# Interface mutations in a minibinder against a MerR-like DNA binding protein

## The starting interface

The starting design was a three-helix minibinder of 64 residues, modelled against a helical surface of a MerR-like DNA binding protein from Micrococcales. All structures and binding effects described here were predicted rather than measured.

Target sequence: MRTGSLLEWAQLLGVGPDDLPAQTRALVRGVDILDEAIVALRAMLHTCPDRELDRAVMQLERQVAEVAGLLREVHQDVVRELS

Starting binder sequence: MSAEERRLREYFRRALEYLAEGREDPAIDDLLQFLILLAMMEGEFTPEEGREIARRVRRRAARR

Binder helix 1 lay against target Leu60 and its neighbours. Helix 2 covered a largely nonpolar patch including target Gly30, Ile33, Leu34 and Val67, and the following loop met target Gln23. Helix 3 crossed target Leu70 and Val74, while arginines toward the binder's C-terminus paired with nearby acidic residues. Each round mutated the incumbent, the best design up to that point.

## Helices 2 and 3

Round 1 tested Val57Lys in binder helix 3, where valine had touched target Leu70, Leu71 and Val74. The variant showed a predicted loss of affinity and was set aside. It could not be placed reliably on the target, possibly because this nonpolar patch offered little room for a long side chain and no partner for its charge.

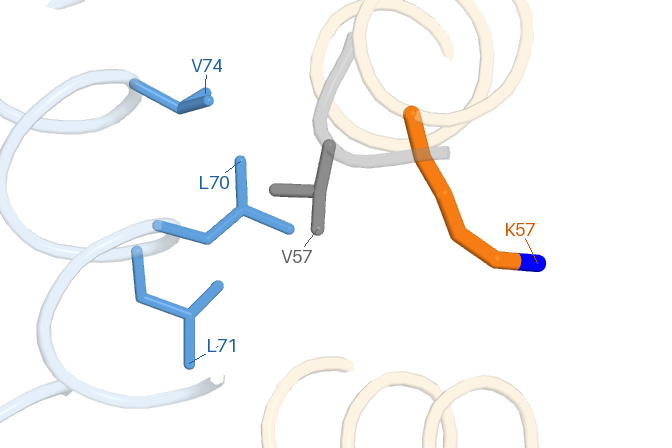
Binder Val57Lys beside target Leu70, Leu71 and Val74, with the old side chain gray, the new one orange and target residues blue. In every panel, a dashed line is a polar contact in that particular model; the description keeps to bonds found in a majority of the models.

Round 2 introduced Glu42Tyr in helix 2, replacing a glutamate that rested on target Ala26 and formed a salt bridge with Arg29. The mutation seemed to diminish predicted affinity. No dependable binding mode emerged, but removal of the charge complementing Arg29 was a plausible cause.

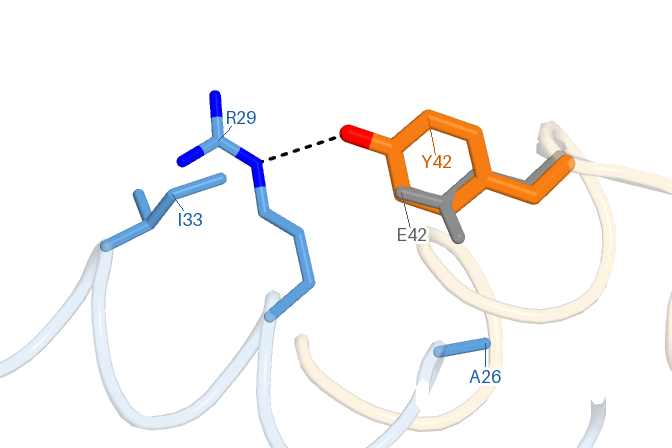
Binder Glu42Tyr with target Ala26, Arg29 and Ile33.

In round 3, Leu38Tyr altered a helix 2 residue lying against target Gly30 and Ile33. Binding was expected to increase greatly, and the variant became the incumbent. Tyrosine kept those contacts and also reached target Arg29. Because glycine has no side chain, Gly30 probably left a shallow surface that a flat ring covered better than leucine did.

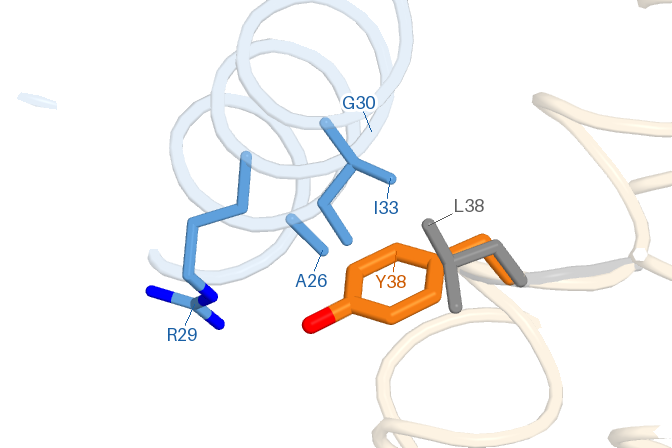
Binder Leu38Tyr with target Ala26, Arg29, Gly30 and Ile33.

Round 4 combined Leu31Val in helix 2 with Arg56His in helix 3. The leucine had nestled among target Leu34, Leu60, Gln63 and Val64, while the arginine had touched target Val74 and Val78 and paired with Glu81. The result was a large predicted loss of affinity, with no trustworthy model of the complex. Shorter nonpolar reach or a missing salt bridge could have been responsible, but the mutations were not tested separately.

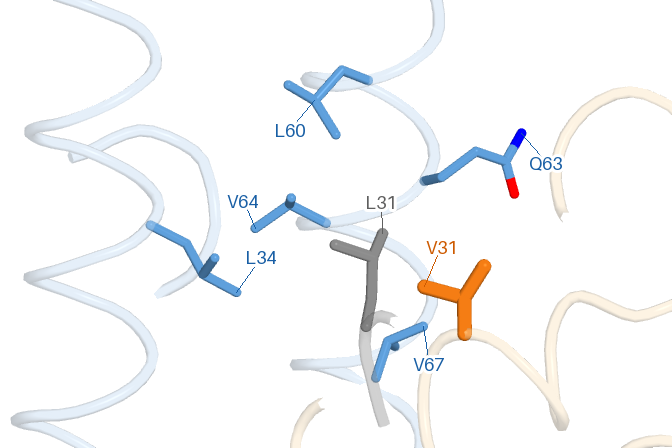
Binder Leu31Val, overlaid on the earlier design's pose, with target Leu34, Leu60, Gln63, Val64 and Val67.

In round 5, Tyr38Phe removed the hydroxyl from the binder ring covering target Arg29, Gly30 and Ile33. This seemed to leave predicted affinity intact, and tyrosine was retained. Phenylalanine touched the same residues, although a salt bridge between binder Arg60 and target Glu73 disappeared. The benefit at position 38 therefore appeared to come mainly from the ring.

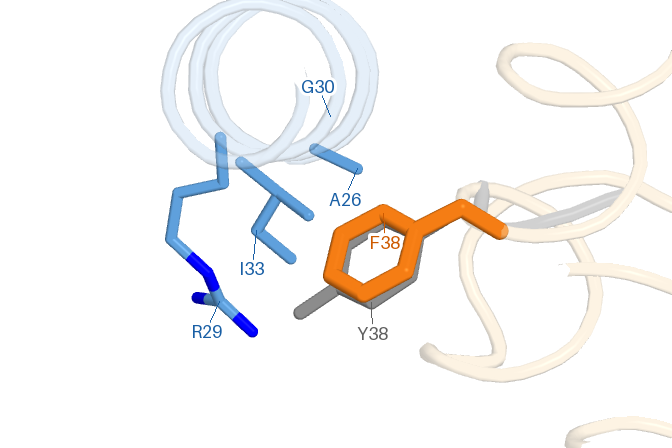
Binder Tyr38Phe with target Ala26, Arg29, Gly30 and Ile33.

Round 6 examined Arg60Tyr in helix 3, where arginine had leaned on target Leu70 and formed salt bridges with Glu73 and Asp77. Binding was expected to fall far below that of the incumbent. The bound arrangement was uncertain; the bulky ring may have given up the charge pairing without fitting well enough to compensate.

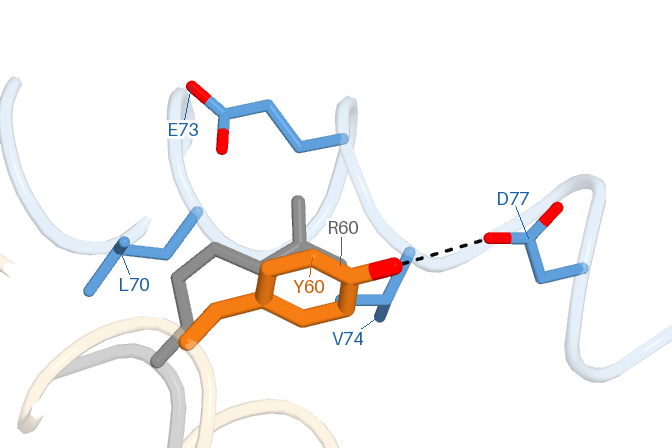
Binder Arg60Tyr with target Leu70, Glu73, Val74 and Asp77.

Round 7 applied Val57Tyr to the binder site facing target Leu70, Leu71 and Val74. A large loss of affinity was predicted, and the binder's placement was again unresolved. Together with the lysine result, this suggested a tight space suited to a small nonpolar side chain.

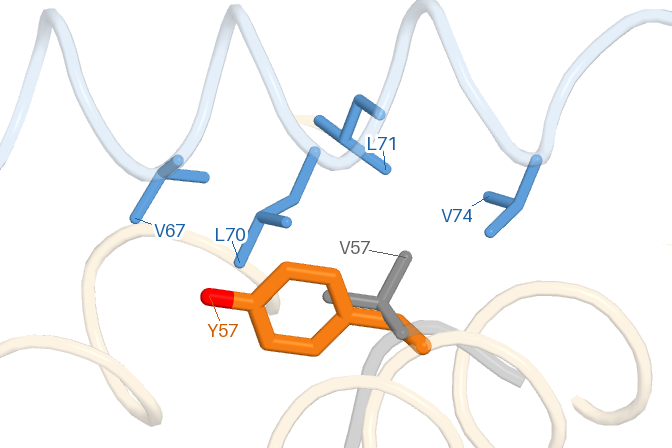
Binder Val57Tyr with target Val67, Leu70, Leu71 and Val74.

## Helix 1, neighbouring helices and the loop

Round 8 paired Leu19Ala in helix 1 with Ile53Leu in helix 3. Binder Leu19 had contacted target Gln59, Leu60 and Gln63, whereas binder Ile53 had only grazed target Leu71, Val74 and His75. The pair seemed to enhance predicted affinity, and both mutations joined Tyr38 in the incumbent.

The alanine still met target Gln59 and Leu60, and the new leucine settled against target Leu27 and Leu71. Binder Leu16 also reached target Val57, and binder Glu24 touched target Gln63 while approaching the like-charged Glu66. Better filling at position 53 or closer seating of helix 1 may have helped, but neither mutation could be credited alone.

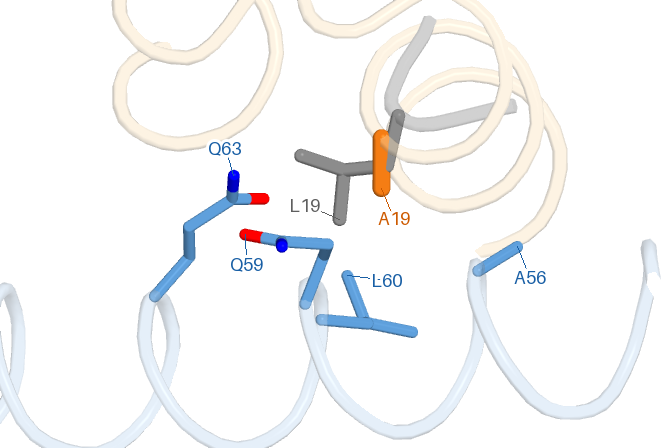
Binder Leu19Ala with target Ala56, Gln59, Leu60 and Gln63.

In round 9, Glu44Ile changed a loop residue that had touched target Ala22, Gln23 and Ala26 and made a backbone hydrogen bond to Gln23. Binding was expected to decrease sharply, and no convincing complex was obtained. Isoleucine branches close to the backbone and may have disfavoured the loop conformation needed here.

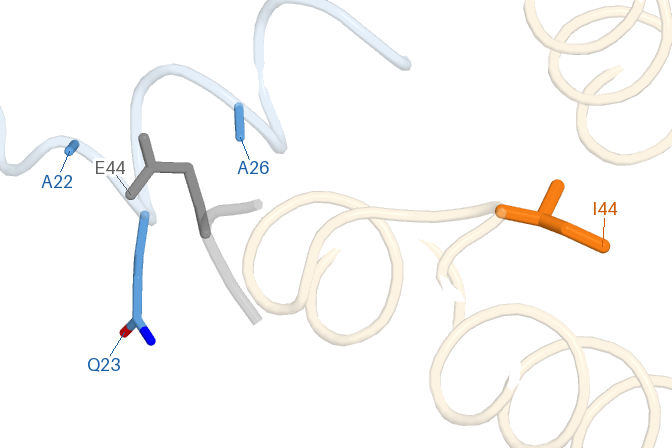
Binder Glu44Ile, overlaid on the earlier design's pose, with target Ala22, Gln23 and Ala26.

Round 10 tested Ala27Ser in helix 2, at a residue that only brushed target Gln63. The variant gave a large predicted loss of affinity. Serine made no persistent target contact. Binder Asp25 reached target Gln59, but binder Phe12 lost target Leu41, and binder Leu16 lost target Ala56 and Val57. Serine is more polar and less helix-favouring than alanine, so it may have indirectly unsettled helix 1.

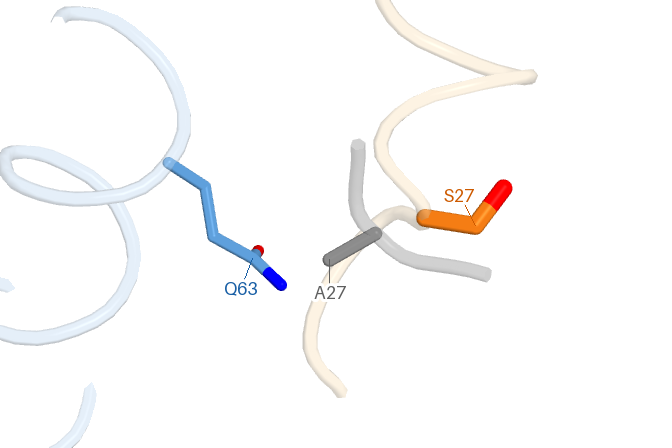
Binder Ala27Ser with target Gln63.

In round 11, Ile28Leu replaced a helix 2 residue contacting target Gln63, Glu66 and Val67. Predicted affinity seemed essentially unchanged, so isoleucine stayed. Leucine kept Glu66 and Val67 but not Gln63. Elsewhere, binder Leu53 gained target Val74, and binder Glu24 was no longer close to target Glu66. The site apparently accommodated either branching pattern.

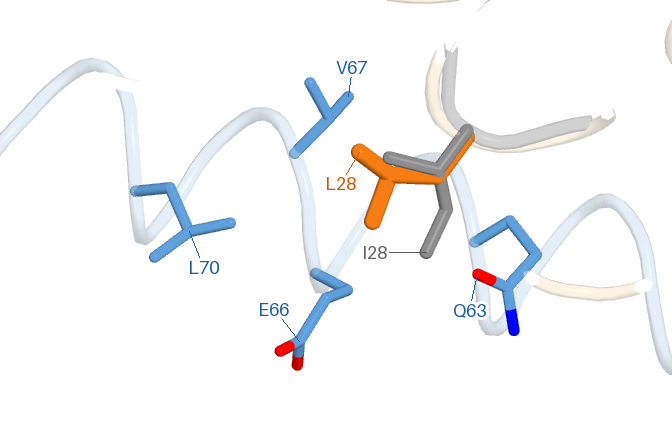
Binder Ile28Leu with target Gln63, Glu66, Val67 and Leu70.

Round 12 introduced Ala15Trp in helix 1, where alanine had scarcely reached target Leu60. Binding was expected to be much weaker than the incumbent's. Tryptophan did rest on Leu60, and binder Glu42 and Leu53 gained target Ala26 and Val74, respectively. However, binder Phe12, Leu31 and Leu32 lost their respective contacts with target Leu41, Leu60 and Val67, suggesting that the large ring displaced existing packing.

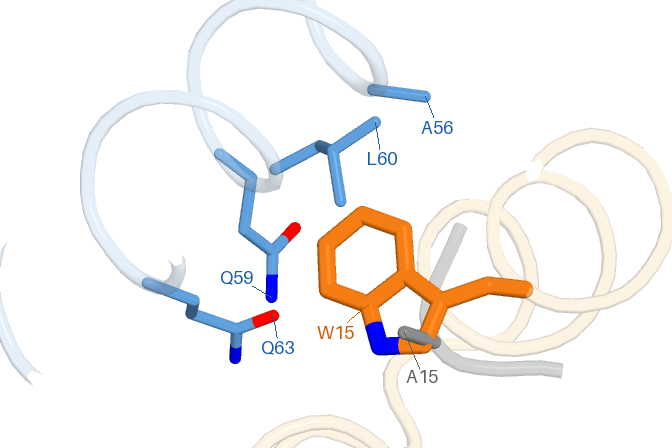
Binder Ala15Trp with target Ala56, Gln59, Leu60 and Gln63.

In round 13, Phe12Leu removed a helix 1 ring lodged among target Leu34, Ala37, Leu41 and Leu60. Predicted affinity was about level, and the incumbent stood. Leucine only skimmed Leu34, Ala37 and Leu60, but binder Leu16 picked up target Leu41, perhaps compensating for the smaller side chain.

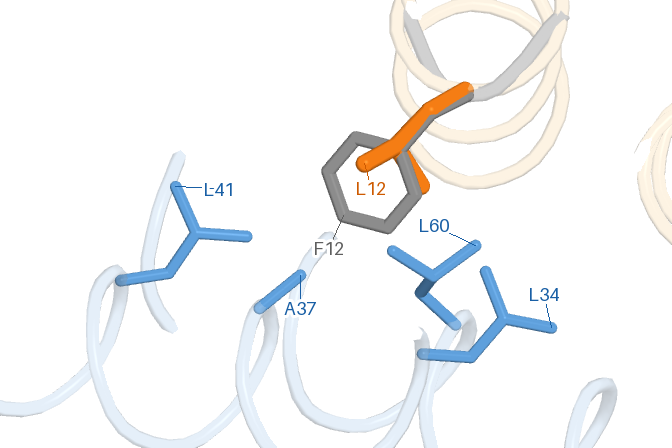
Binder Phe12Leu with target Leu34, Ala37, Leu41 and Leu60.

## Helix 3 and the adjoining face of helix 2

Round 14 examined Glu49Tyr in helix 3, where glutamate had hydrogen-bonded to target Gln23. The mutation seemed to preserve predicted affinity and was not carried forward. Tyrosine spread across target Gln23, His75, Val78 and Leu82, while binder Glu44 lost its packing and backbone hydrogen bond with Gln23. These gains and losses may have cancelled.

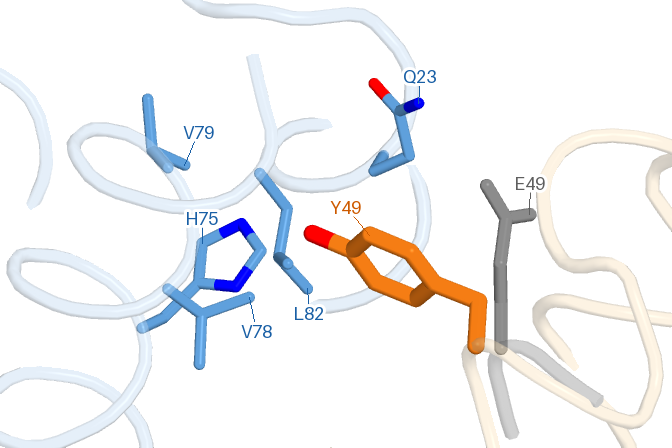
Binder Glu49Tyr with target Gln23, His75, Val78, Val79 and Leu82.

In round 15, Leu32Tyr altered the helix 2 leucine resting on target Val67. Binding was expected to decrease relative to the incumbent. Tyrosine made only marginal contact with Val67, and binder Val57 lost target Leu70. The ring probably fitted poorly and disturbed the neighbouring helix.

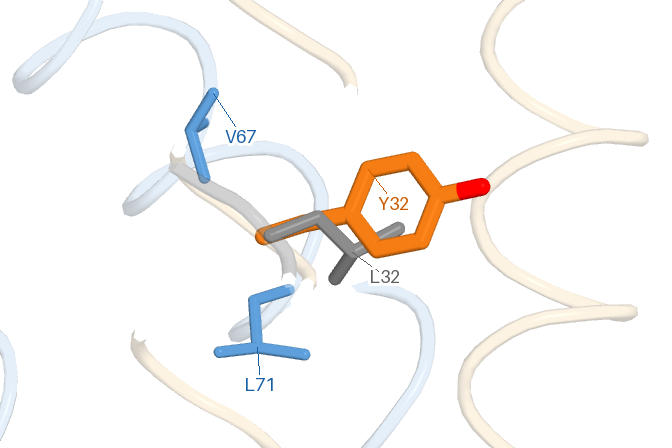
Binder Leu32Tyr with target Val67 and Leu71.

Round 16 tested Arg60Pro at the binder arginine that touched target Leu70 and paired with Glu73 and Asp77. The predicted loss of affinity was large, and the complex could not be modelled with confidence. Proline lacks the backbone amide hydrogen used in helical hydrogen bonding and likely disrupted helix 3.

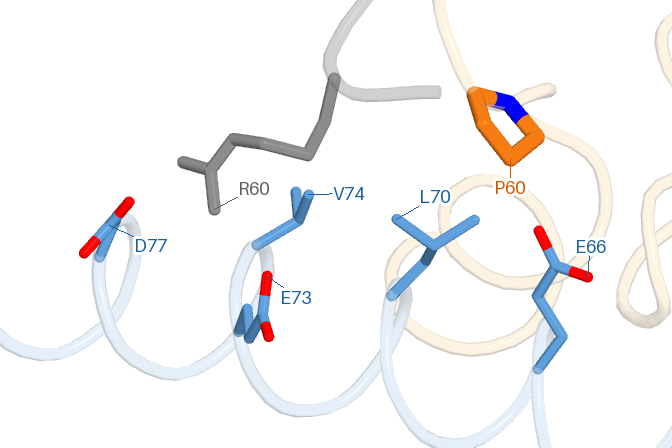
Binder Arg60Pro, overlaid on the earlier design's pose, with target Glu66, Leu70, Glu73, Val74 and Asp77.

In round 17, Arg60Ile replaced the same arginine, still engaged with target Leu70, Glu73 and Asp77. The mutation seemed to enhance predicted affinity and was adopted. Isoleucine lay against target Leu70, Glu73 and Val74, binder Leu53 reached Val74, and binder Arg63 formed a salt bridge with target Asp77. Unlike tyrosine or proline, isoleucine probably offered compact packing on an intact helix while a neighbour took over some of the charge pairing.

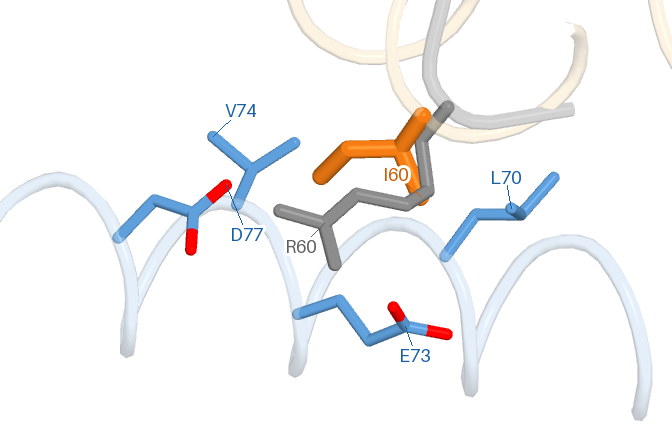
Binder Arg60Ile with target Leu70, Glu73, Val74 and Asp77.

## The complete interface

The best design overall carried Leu19Ala, Leu38Tyr, Ile53Leu and Arg60Ile. Its predicted binding was far better than that of the start, and its interface was modelled with confidence.

Final binder sequence: MSAEERRLREYFRRALEYAAEGREDPAIDDLLQFLILYAMMEGEFTPEEGRELARRVRRIAARR

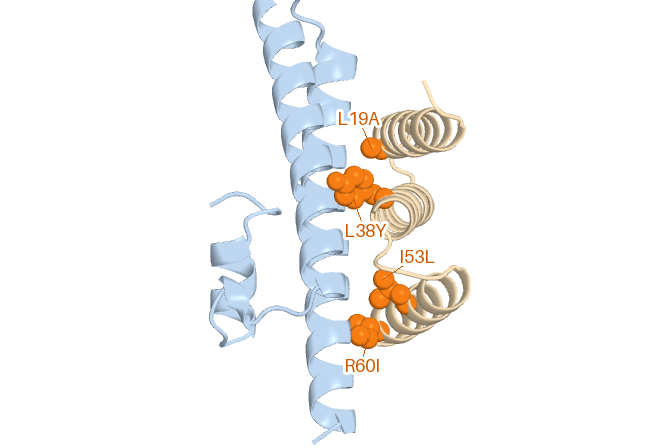
The final complex, with the target pale blue, the binder pale orange and side chains that differ from the start shown as orange spheres.

The predictions favoured closely fitted nonpolar packing bordered by complementary charges. The preferred binder had an aromatic ring at position 38 over target Gly30, leucine at 32 against target Val67, and valine at 57 and isoleucine at 60 near target Leu70. Binder Ala19 and Leu53 were supported only as a pair, as was keeping Leu31 and Arg56. Around the edge, the favoured design placed binder Glu42 against target Arg29, binder Glu44 against target Gln23, and binder arginines 56, 63 and 64 along the target's acidic residues. Leucine was tolerated at binder positions 12 and 28, as was tyrosine at 49.

The predictions disfavoured large rings at binder positions 15, 32, 42, 57 and 60, along with serine at 27, isoleucine at 44, lysine at 57 and proline at 60. Added bulk was best reserved for sites where it extended the interface without displacing existing contacts.